# Antibody mutations against a bacterial HTH luxR-type domain-containing protein

Target sequence: MQRPKLADAYARLTRRERQVLAWVAEGKTNAEIGHILETSTRTIAKHLEHIFEKLGVESRTAAARVVFEMRPKRDGRSRNPRKGSTRKRRP

Starting antibody Fv, numbered sequentially along each chain: VH: QVQLVQSGGGVVQPRRSLRLSCAASGFTFGYYHMHWVRQAPGKGLEWVAVIFFLADLKYYADSVKGRFTVSRDNSKNTLYLQMNSLRAEDTSVYYCARDDYYYRSGGRSTFALDTWGQGTLVTVSS VL: QPVLTQPPSASGSPGQRVTISCSGSSSIIGFGGVNWYQQLPGTAPKLLIYSNNNRPSGVPDRFSGSKSGTSASLAISGLQSEDEAVYYCAAAGFGKLVRVVFGGGTKLTVL

The two are predicted to dock like this:
Amino acid sequence: MQRPKLADAYARLTRRERQVLAWVAEGKTNAEIGHILETSTRTIAKHLEHIFEKLGVESRTAAARVVFEMRPKRDGRSRNPRKGSTRKRRP
Amino acid sequence: QVQLVQSGGGVVQPRRSLRLSCAASGFTFGYYHMHWVRQAPGKGLEWVAVIFFLADLKYYADSVKGRFTVSRDNSKNTLYLQMNSLRAEDTSVYYCARDDYYYRSGGRSTFALDTWGQGTLVTVSS
Amino acid sequence: QPVLTQPPSASGSPGQRVTISCSGSSSIIGFGGVNWYQQLPGTAPKLLIYSNNNRPSGVPDRFSGSKSGTSASLAISGLQSEDEAVYYCAAAGFGKLVRVVFGGGTKLTVL
């Protein structure tokens, strides 16, 4: 995962593509994003094709991961997510 | 140390405007969604607005939609709430809060607000 | 508008276990899970539990959360006097109306 690559690619995204990418990063499906952005599922799929091409990724999971990992590791978010005992403590 | 320091509150008359500020430090502000949450005296928490970090996406509670505008200036690490057409029922302590999307479940956002400002009182005297 | 319902108050003695409930419609509790916040007197809220049952770093093990259907629960074991606070549940809606909903809050008294 490379921050300079995301920054360069992000600059090439249109405003609408950035909005679609933001909701993909929140874990939403094309149908959900269509409802949120008031457009068709097909239109969202077309935006994603362009986003994947511009980001150099092959899937929505890879696109979401690029966004998730763009943050500097020195932020207050450098803690390992596993450290909070999240998955181990599921009842 | 992650910190949100708020300013801009005060006493104002109805139908007037006020702008709140929330200055961020200790993290890369431009990579976080930010929220406003308010609490009327003696009452519970009421969500007000969110602004996303990646795009021009802003969402508002129905009670403030059309009157309040959330904005951010990433070069100044500052979040704003512009409050227009103020009403007595807008009287509250206003909190800014950071949304850390690391706090997800199954790849889905929870809008977990992990860092809060100290609060700024806005009083709209009728 | 979606509502999250909490009891207005709860109480317990030091060392005991207290459970605070939060209920709502499937349209709000089913999306993204339920978060819990602690608000000590005169202070800003603090994130206590996220996504039903996960603790942020720094939150003691004696705080735990769960969800079943449209009901969520915060449990506090080994109750201490400093746990006296108001506790809020919250959930996010992501349909046409993107929003966050808080419960009414539960004032916990340590006897």
């Amino acid at each position: 995962m490379q921050r300079p690559k995301l920054a360069d690619a992000y600059a090439r995204l249109t405003r609408r593509e950035r909005q679609v990418l933001a909701w993909v990063a929140e874990g939403k499906t094309n149908a959900e994003i269509g409802h949120i952005l008031e457009t068709s599922t097909r239109t969202i799929a077309k935006h994603l094709e362009h986003i994947f091409e511009k980001l150099g990724v092959e899937s929505r999971t890879a696109a979401a991961r690029v966004v998730f990992e763009m943050r500097p590791k020195r932020d207050g978010r450098s803690r390992n997510p596993r450290k909070g005992s999240t998955r181990k403590r599921r009842p | 140390q992650v910190q949100l320091v708020q300013s801009g509150g005060g006493v104002v008359q109805p139908r007037r405007s006020l702008r709140l500020s929330c200055a961020a430090s200790g993290f890369t502000f431009g990579y976080y969604h930010m929220h406003w949450v308010r609490q009327a005296p003696g009452k519970g928490l009421e969500w007000v607005a969110v602004i996303f970090f990646l795009a021009d996406l802003k969402y508002y509670a129905d009670s403030v939609k059309g009157r309040f505008t959330v904005s951010r200036d990433n070069s100044k690490n500052t979040l704003y709430l512009q409050m227009n057409s103020l009403r007595a029922e807008d009287t509250s302590v206003y909190y800014c809060a950071r949304d850390d999307y690391y706090y997800r479940s199954g790849g889905r956002s929870t809008f977990a607000l992990d860092t809060w400002g100290q609060g700024t009182l806005v009083t709209v005297s009728s | 508008q979606p509502v999250l319902t909490q009891p207005p108050s709860a109480s317990g003695s030091p060392g005991q276990r207290v459970t605070i409930s939060c209920s709502g419609s499937s349209s709000i509790i089913g999306f993204g899970g339920v978060n819990w916040y602690q608000q000590l007197p005169g202070t800003a809220p603090k994130l206590l539990i996220y996504s039903n049952n996960n603790r942020p770093s720094g939150v003691p093990d004696r705080f735990s959360g769960s969800k079943s259907g449209t009901s969520a629960s915060l449990a506090i074991s080994g109750l201490q006097s400093e746990d006296e606070a108001v506790y809020y549940c919250a959930a996010a809606g992501f349909g046409k109306l993107v929003r966050v909903v808080f419960g009414g809050g539960t004032k916990l008294t340590v006897l």

Nothing here was tested in an assay, so all structures and effects on binding are a model's predictions.

## The face around target Gln19 and Trp23

Design 1. VH Ala55 rests against target Arg18 and Gln19. How does VH A55Y compare with the incumbent, the best design so far, which here is the starting antibody?

Result: Predicted binding is reduced, and the incumbent stays. The variant cannot be placed reliably, so its contacts are unknown. A tyrosine ring probably needs more room than this helix face allows.

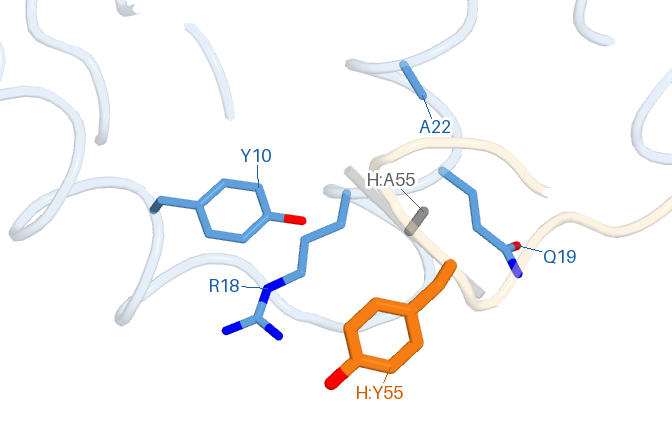
VH A55Y near target Tyr10, Arg18, Gln19 and Ala22, with the old side chain gray, the new one orange and target residues blue. These views use one predicted model apiece and draw its polar contacts as dashes; the text follows the consensus of the predictions, so the two can differ.

Design 2. VH Tyr59 lies against target Trp23 and hydrogen-bonds to it. What does VH Y59W do?

Result: It scores below the incumbent and is dropped. Its binding position is uncertain, but tryptophan is bulkier and lacks the hydroxyl that likely makes that bond.

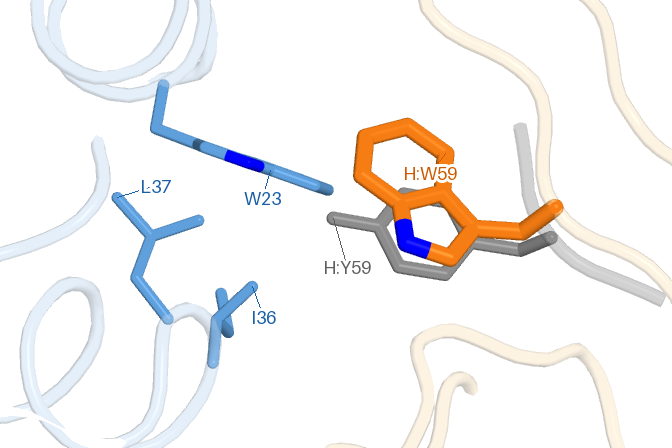
VH Y59W beside target Trp23, Ile36 and Leu37.

Design 3. VH Asp56 forms a salt bridge with target Arg15, while VH Ser109 nestles against target Glu26, with hydrogen bonds that include a backbone-to-backbone link. What follows from VH D56H with VH S109R?

Result: The modelled interaction gets weaker, and neither mutation is kept. No dependable structure emerges. Histidine gives up the negative charge and arginine may crowd Glu26, but their effects cannot be separated.

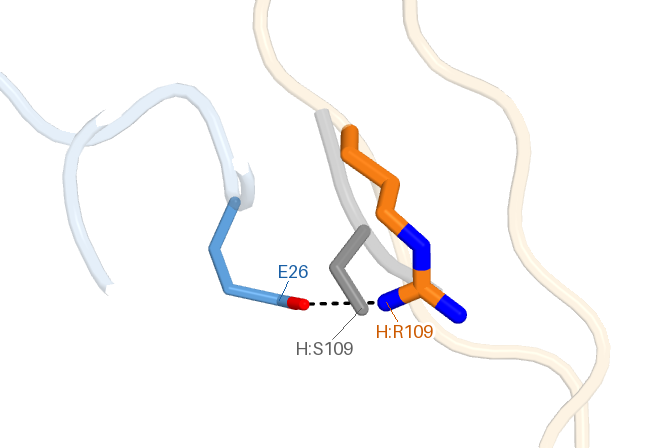
VH S109R at target Glu26.

Design 4. VH Leu57 contacts target Gln19 and Trp23, and VL Val98 contacts target Trp23 and Ile36. How does VH L57F with VL V98I fare?

Result: This design is expected to be a much weaker binder and is discarded. Its placement is unresolved. Both mutations add bulk around target Trp23, and either could overfill the space.

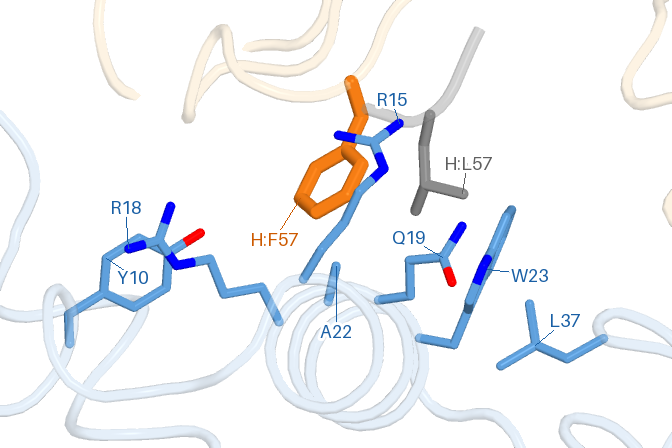
VH L57F among target residues including Gln19, Ala22, Trp23 and Leu37.

## CDR-H3 and the adjoining CDR-H2

Design 5. VH Arg104 hydrogen-bonds to the backbone of target Ala25. What is the effect of VH R104L?

Result: Predicted binding is essentially unchanged, so the incumbent stays. Leucine finds no lasting partner, which suggests that the arginine's bond contributes little at this stage.

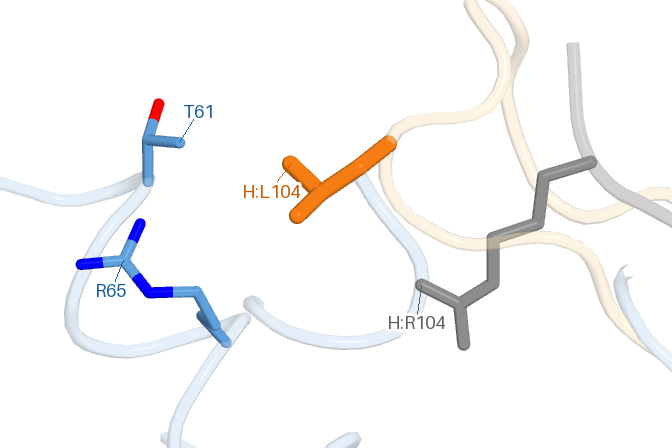
VH R104L with target Thr61 and Arg65.

Design 6. VH Leu54 sits among target Tyr10, Ala22 and Val67, and VH Leu57 meets target Gln19 and Trp23. What happens with VH L54F and VH L57I together?

Result: The pair is inferior by the score and is set aside. The modelled complex is too uncertain to interpret. Both replacements remain hydrophobic, so shape may be the problem at either position.

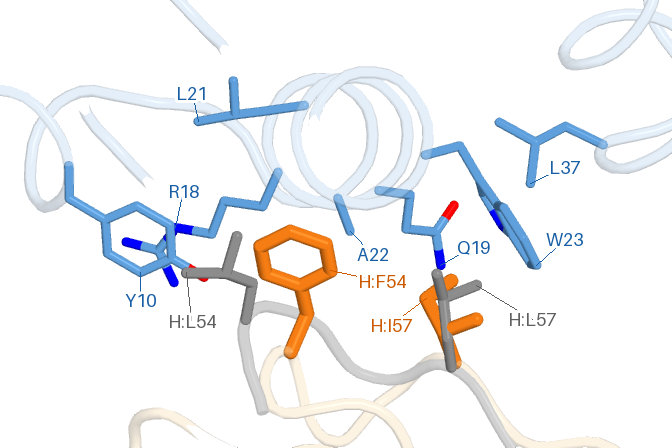
VH L54F and VH L57I near target Tyr10, Gln19, Ala22 and Trp23.

Design 7. VH Ser105 only grazes target Arg87. What does VH S105W change?

Result: It scores about level with the incumbent and is not adopted. The tryptophan lies against target Arg65 and Phe68, yet the added contact brings no evident predicted benefit.

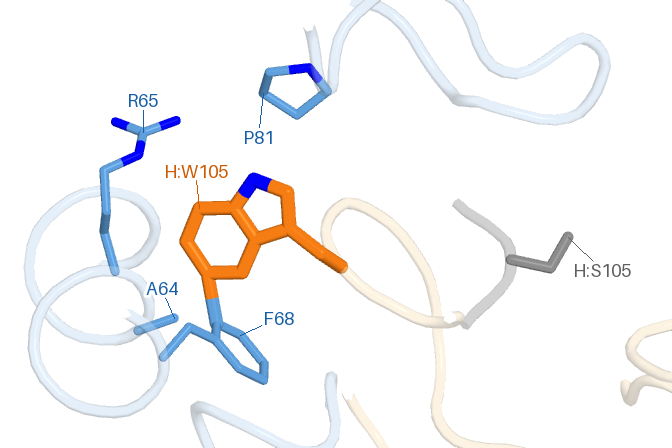
VH S105W with target Ala64, Arg65, Phe68 and Pro81.

Design 8. VH Tyr102 leans on target Phe68 and Arg71, while VH Tyr103 has no consistent partner. How does VH Y102W with VH Y103W compare?

Result: The modelled interaction stays about the same, and the incumbent remains. Both tryptophans reach target Phe68, and the VH Ala55 backbone gains a hydrogen bond to target Tyr10. However, position 102 loses target Arg71 and VH Tyr101 loses target Phe68, so gains and losses may cancel.

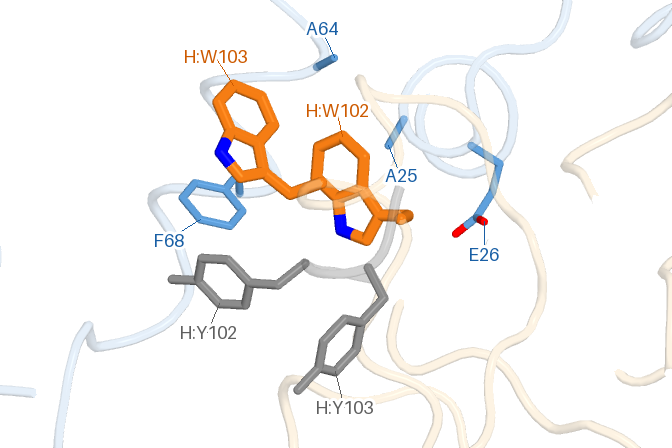
VH Y102W and VH Y103W with target Ala25, Glu26, Ala64 and Phe68.

Design 9. VH Tyr102 still touches target Phe68 and Arg71. What does VH Y102R do on its own?

Result: Predicted binding is improved, and this becomes the incumbent. The arginine holds no persistent target contact, but the antibody repositions and VH Phe53 meets target Arg71. The gain may come from that rearrangement, since the new side chain's contacts do not explain it.

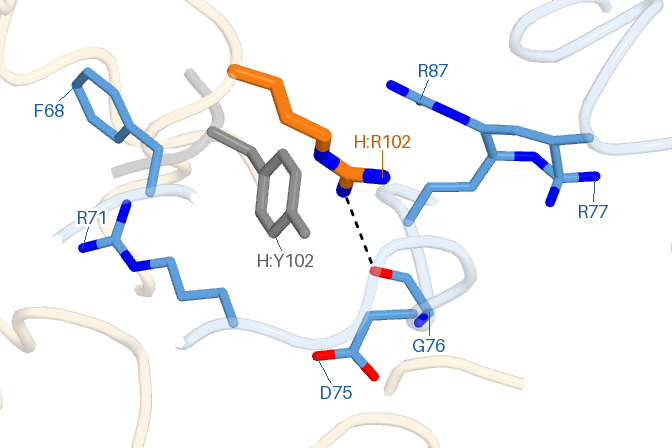
VH Y102R near target Phe68, Arg71, Asp75 and Arg77.

Design 10. In the new incumbent, VH Arg108 only brushes target Glu26 and Gly27. What comes of VH R108G?

Result: It scores below the incumbent and is rejected. Glycine skims target Glu26 and Lys28, and the binding position moves. VH Leu54 gains target Val67, but VH Arg104 loses target Ala25 and Phe68, and VH Ser109 fits less closely against target Glu26. Glycine may make the loop too flexible.

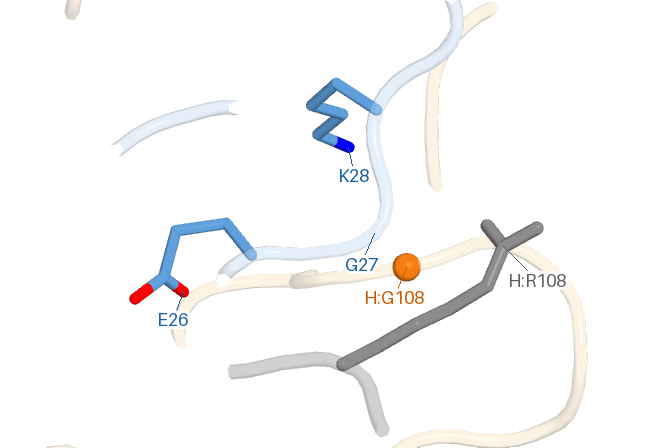
VH R108G by target Glu26, Gly27 and Lys28.

Design 11. VH Phe52 lies against target Trp23 and Glu26. How does VH F52R fare?

Result: The modelled interaction gets much weaker, so phenylalanine stays. No trustworthy arrangement is found. Arginine could in principle pair with Glu26, but the aromatic ring beside Trp23 appears to matter more.

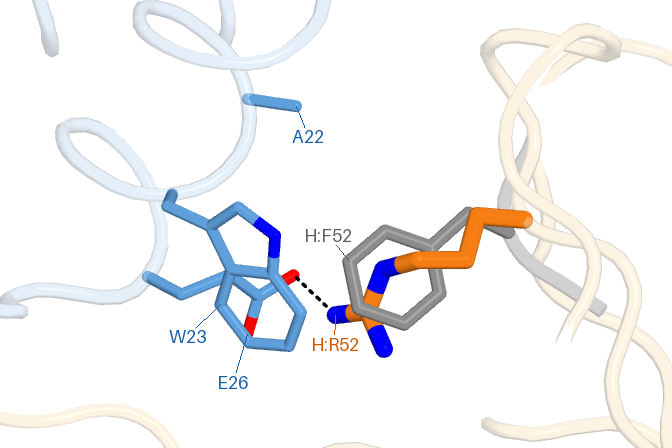
VH F52R facing target Ala22, Trp23 and Glu26.

Design 12. VH Arg98 has no regular contact with the target. What does the charge reversal VH R98D do?

Result: This design is expected to be a weaker binder and is dropped. Aspartate also finds no partner, and the antibody settles differently. Direct contacts offer no explanation, though a third consecutive aspartate might disturb the base of CDR-H3.

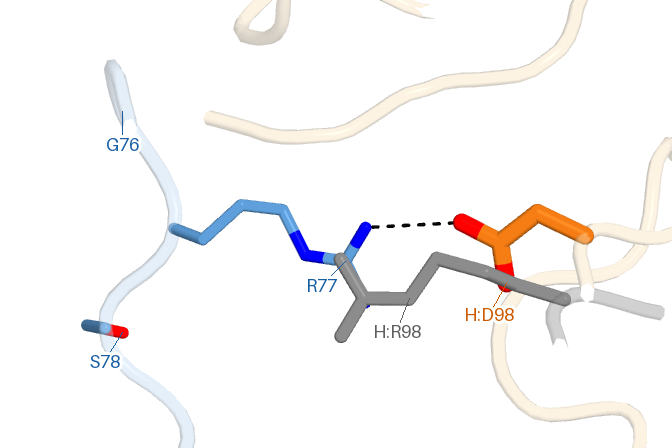
VH R98D near target Gly76, Arg77 and Ser78.

## Where the VL and VH loops meet the target

Design 13. VL Phe94 rests on target Trp23 and Lys28. What is the effect of VL F94Q?

Result: It is superior by the score and becomes the incumbent. Glutamine makes only glancing contact with target Lys28, and the antibody shifts. VH Tyr103 reaches target Pro81, while VH Arg104 gains a hydrogen bond to the target Glu26 backbone and leaves target Phe68. Removing the ring may let CDR-H3 seat more favorably.

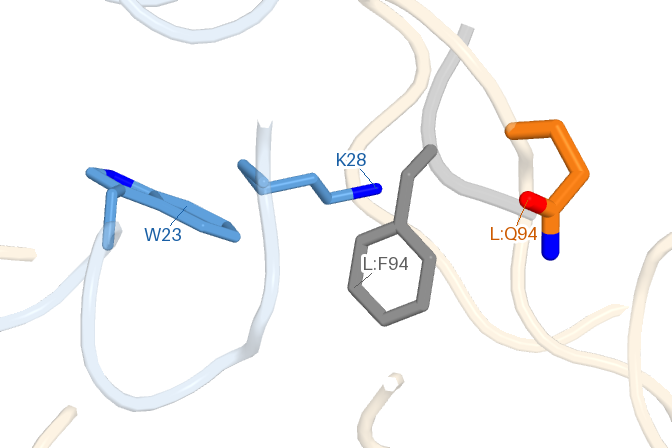
VL F94Q beside target Trp23 and Lys28.

Design 14. VH Asp100 forms a salt bridge with target Arg71, and VH Phe111 lightly touches target Trp23 and Glu26. What follows from VH D100N with VH F111I?

Result: Predicted binding is sharply reduced, and both are discarded. Neither new residue engages the target, and the complex rearranges. VH Tyr103 leaves target Pro81, and VH Arg104 trades its bonds to the target Ala25 and Glu26 backbone for a Glu26 salt bridge. The lost charge, the lost ring or both could be responsible.

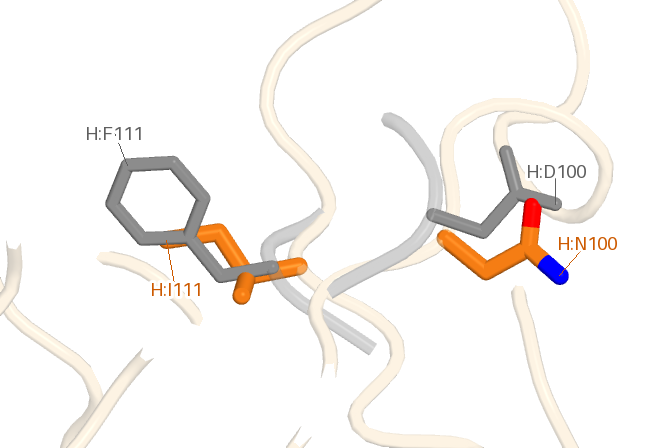
VH D100N and VH F111I, with no target residue near enough to appear.

Design 15. VH Ala55 now hydrogen-bonds through its backbone to target Tyr10, besides touching target Arg18 and Gln19. How does VH A55Q compare?

Result: It scores far below the incumbent and is not kept. Glutamine retains only target Arg18, while VH Leu54 loses target Ala22 and VH Leu57 loses target Trp23. The longer side chain seems to push CDR-H2 away from the helix.

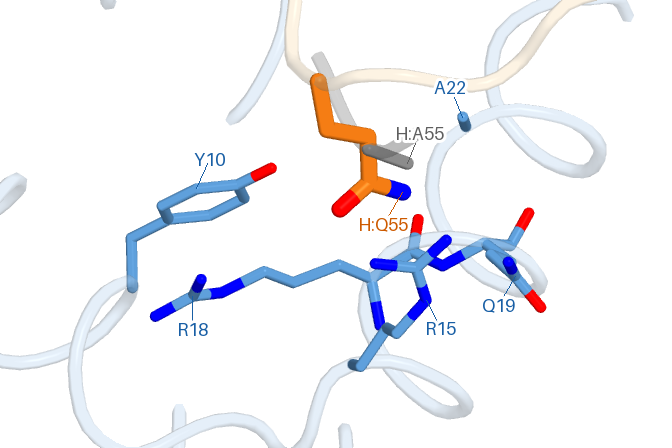
VH A55Q with target Tyr10, Arg18, Gln19 and Ala22.

Design 16. VH Ala55 has those same contacts, and VH Arg104 lies against target Glu26, hydrogen-bonding to the target backbone at Ala25 and Glu26. What happens with VH A55I and VH R104D?

Result: The pair is far inferior by the score, and the incumbent stays. Its contacts cannot be read reliably. Crowding at position 55 would fit the earlier designs, but aspartate might also repel Glu26.

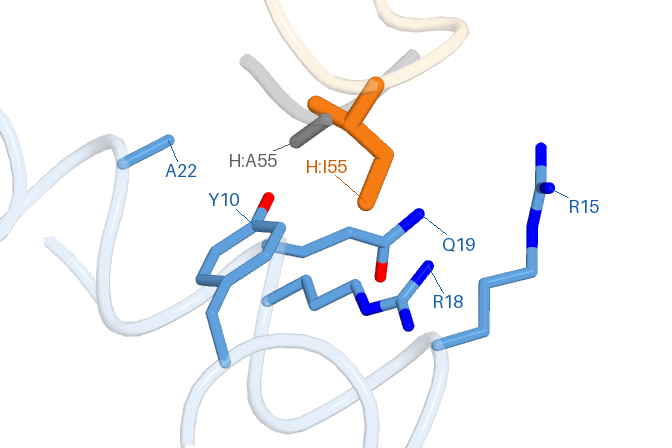
VH A55I with target Tyr10, Arg18, Gln19 and Ala22.

## The base of CDR-H3 and CDR-H1

Design 17. VH Arg98 now just reaches target Asn80, and VH Asp99 has no stable partner. What does VH R98V with VH D99Q do?

Result: The modelled interaction gets stronger, and both mutations enter the incumbent. Valine contacts target Arg77, and glutamine hydrogen-bonds to target Glu26. VH Phe27 and Tyr32 also close around Arg77, which forms a salt bridge with VH Asp100. Neutral side chains may ease the approach of both charged target residues, though neither mutation can be credited alone.

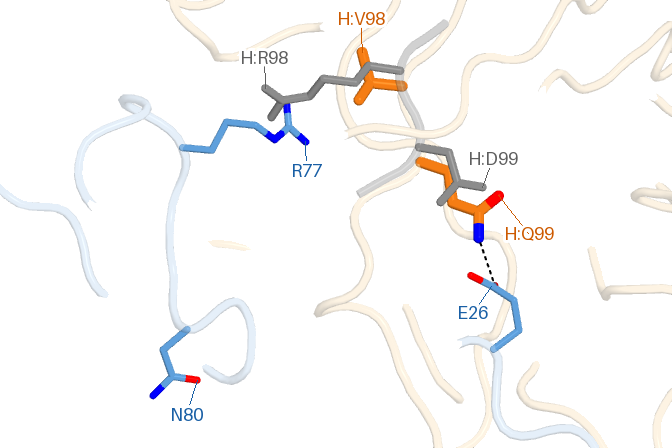
VH R98V and VH D99Q with target Glu26, Arg77 and Asn80.

Design 18. VH Thr28 sits against target Pro72. How does VH T28S fare?

Result: This design is expected to be a stronger binder and becomes the incumbent. Serine keeps Pro72, touches target Asp75 and hydrogen-bonds to it through its backbone. VH Asp56 regains its salt bridge with target Arg15, although VH Tyr31 loses a bond to the target Met70 backbone and VH Arg102 comes near the like-charged target Arg77. Losing a methyl group may allow a closer fit.

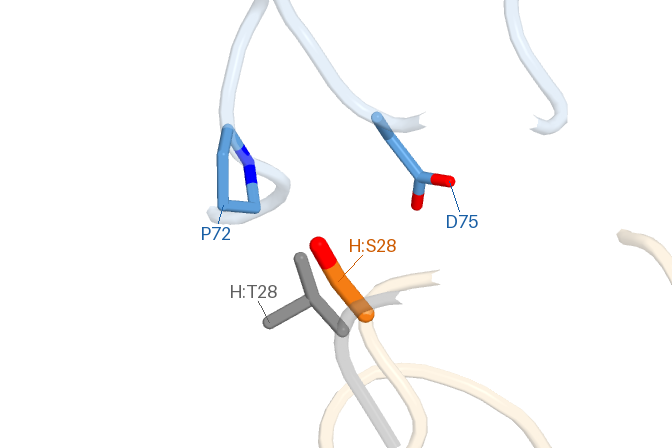
VH T28S beside target Pro72 and Asp75.

## What this target wants from a binder

The best design overall carries VH T28S, R98V, D99Q and Y102R, plus VL F94Q. It scores far above the starting antibody, and its interface is modelled with confidence.

Final sequence: VH: QVQLVQSGGGVVQPRRSLRLSCAASGFSFGYYHMHWVRQAPGKGLEWVAVIFFLADLKYYADSVKGRFTVSRDNSKNTLYLQMNSLRAEDTSVYYCAVQDYRYRSGGRSTFALDTWGQGTLVTVSS VL: QPVLTQPPSASGSPGQRVTISCSGSSSIIGFGGVNWYQQLPGTAPKLLIYSNNNRPSGVPDRFSGSKSGTSASLAISGLQSEDEAVYYCAAAGQGKLVRVVFGGGTKLTVL

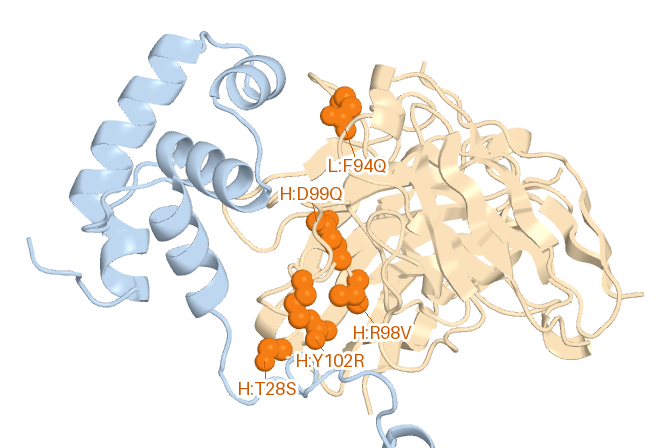
The whole final complex, with the target pale blue, the binder pale orange and side chains that differ from the start as orange spheres.

On the helix face around target Trp23, the predictions favor closely fitting side chains: aromatic VH Phe52 and Tyr59, and small VH Ala55. Hydrophobic VH Leu54, VH Leu57 and VL Val98 complete this patch, with acidic VH Asp56 facing target Arg15, although these were changed only in pairs.

At target Glu26, the favored design offers neutral hydrogen-bonding partners in VH His33, Gln99 and Ser109. Target Arg77 is met by the nonpolar surfaces of VH Phe27, Tyr32 and Val98 and by acidic VH Asp100 and Asp114. Small, polar VH Ser28 suits target Pro72 and Asp75. Arginine at VH 102 and glutamine at VL 94 are preferred to the original rings, probably through indirect effects.

The predictions argue against enlarging VH 55, and against arginine at VH 52, tryptophan at VH 59, aspartate at VH 98, glycine at VH 108, or replacing VH Asp100 and Phe111 together. Extra tryptophans toward target Phe68 add contact without a predicted gain.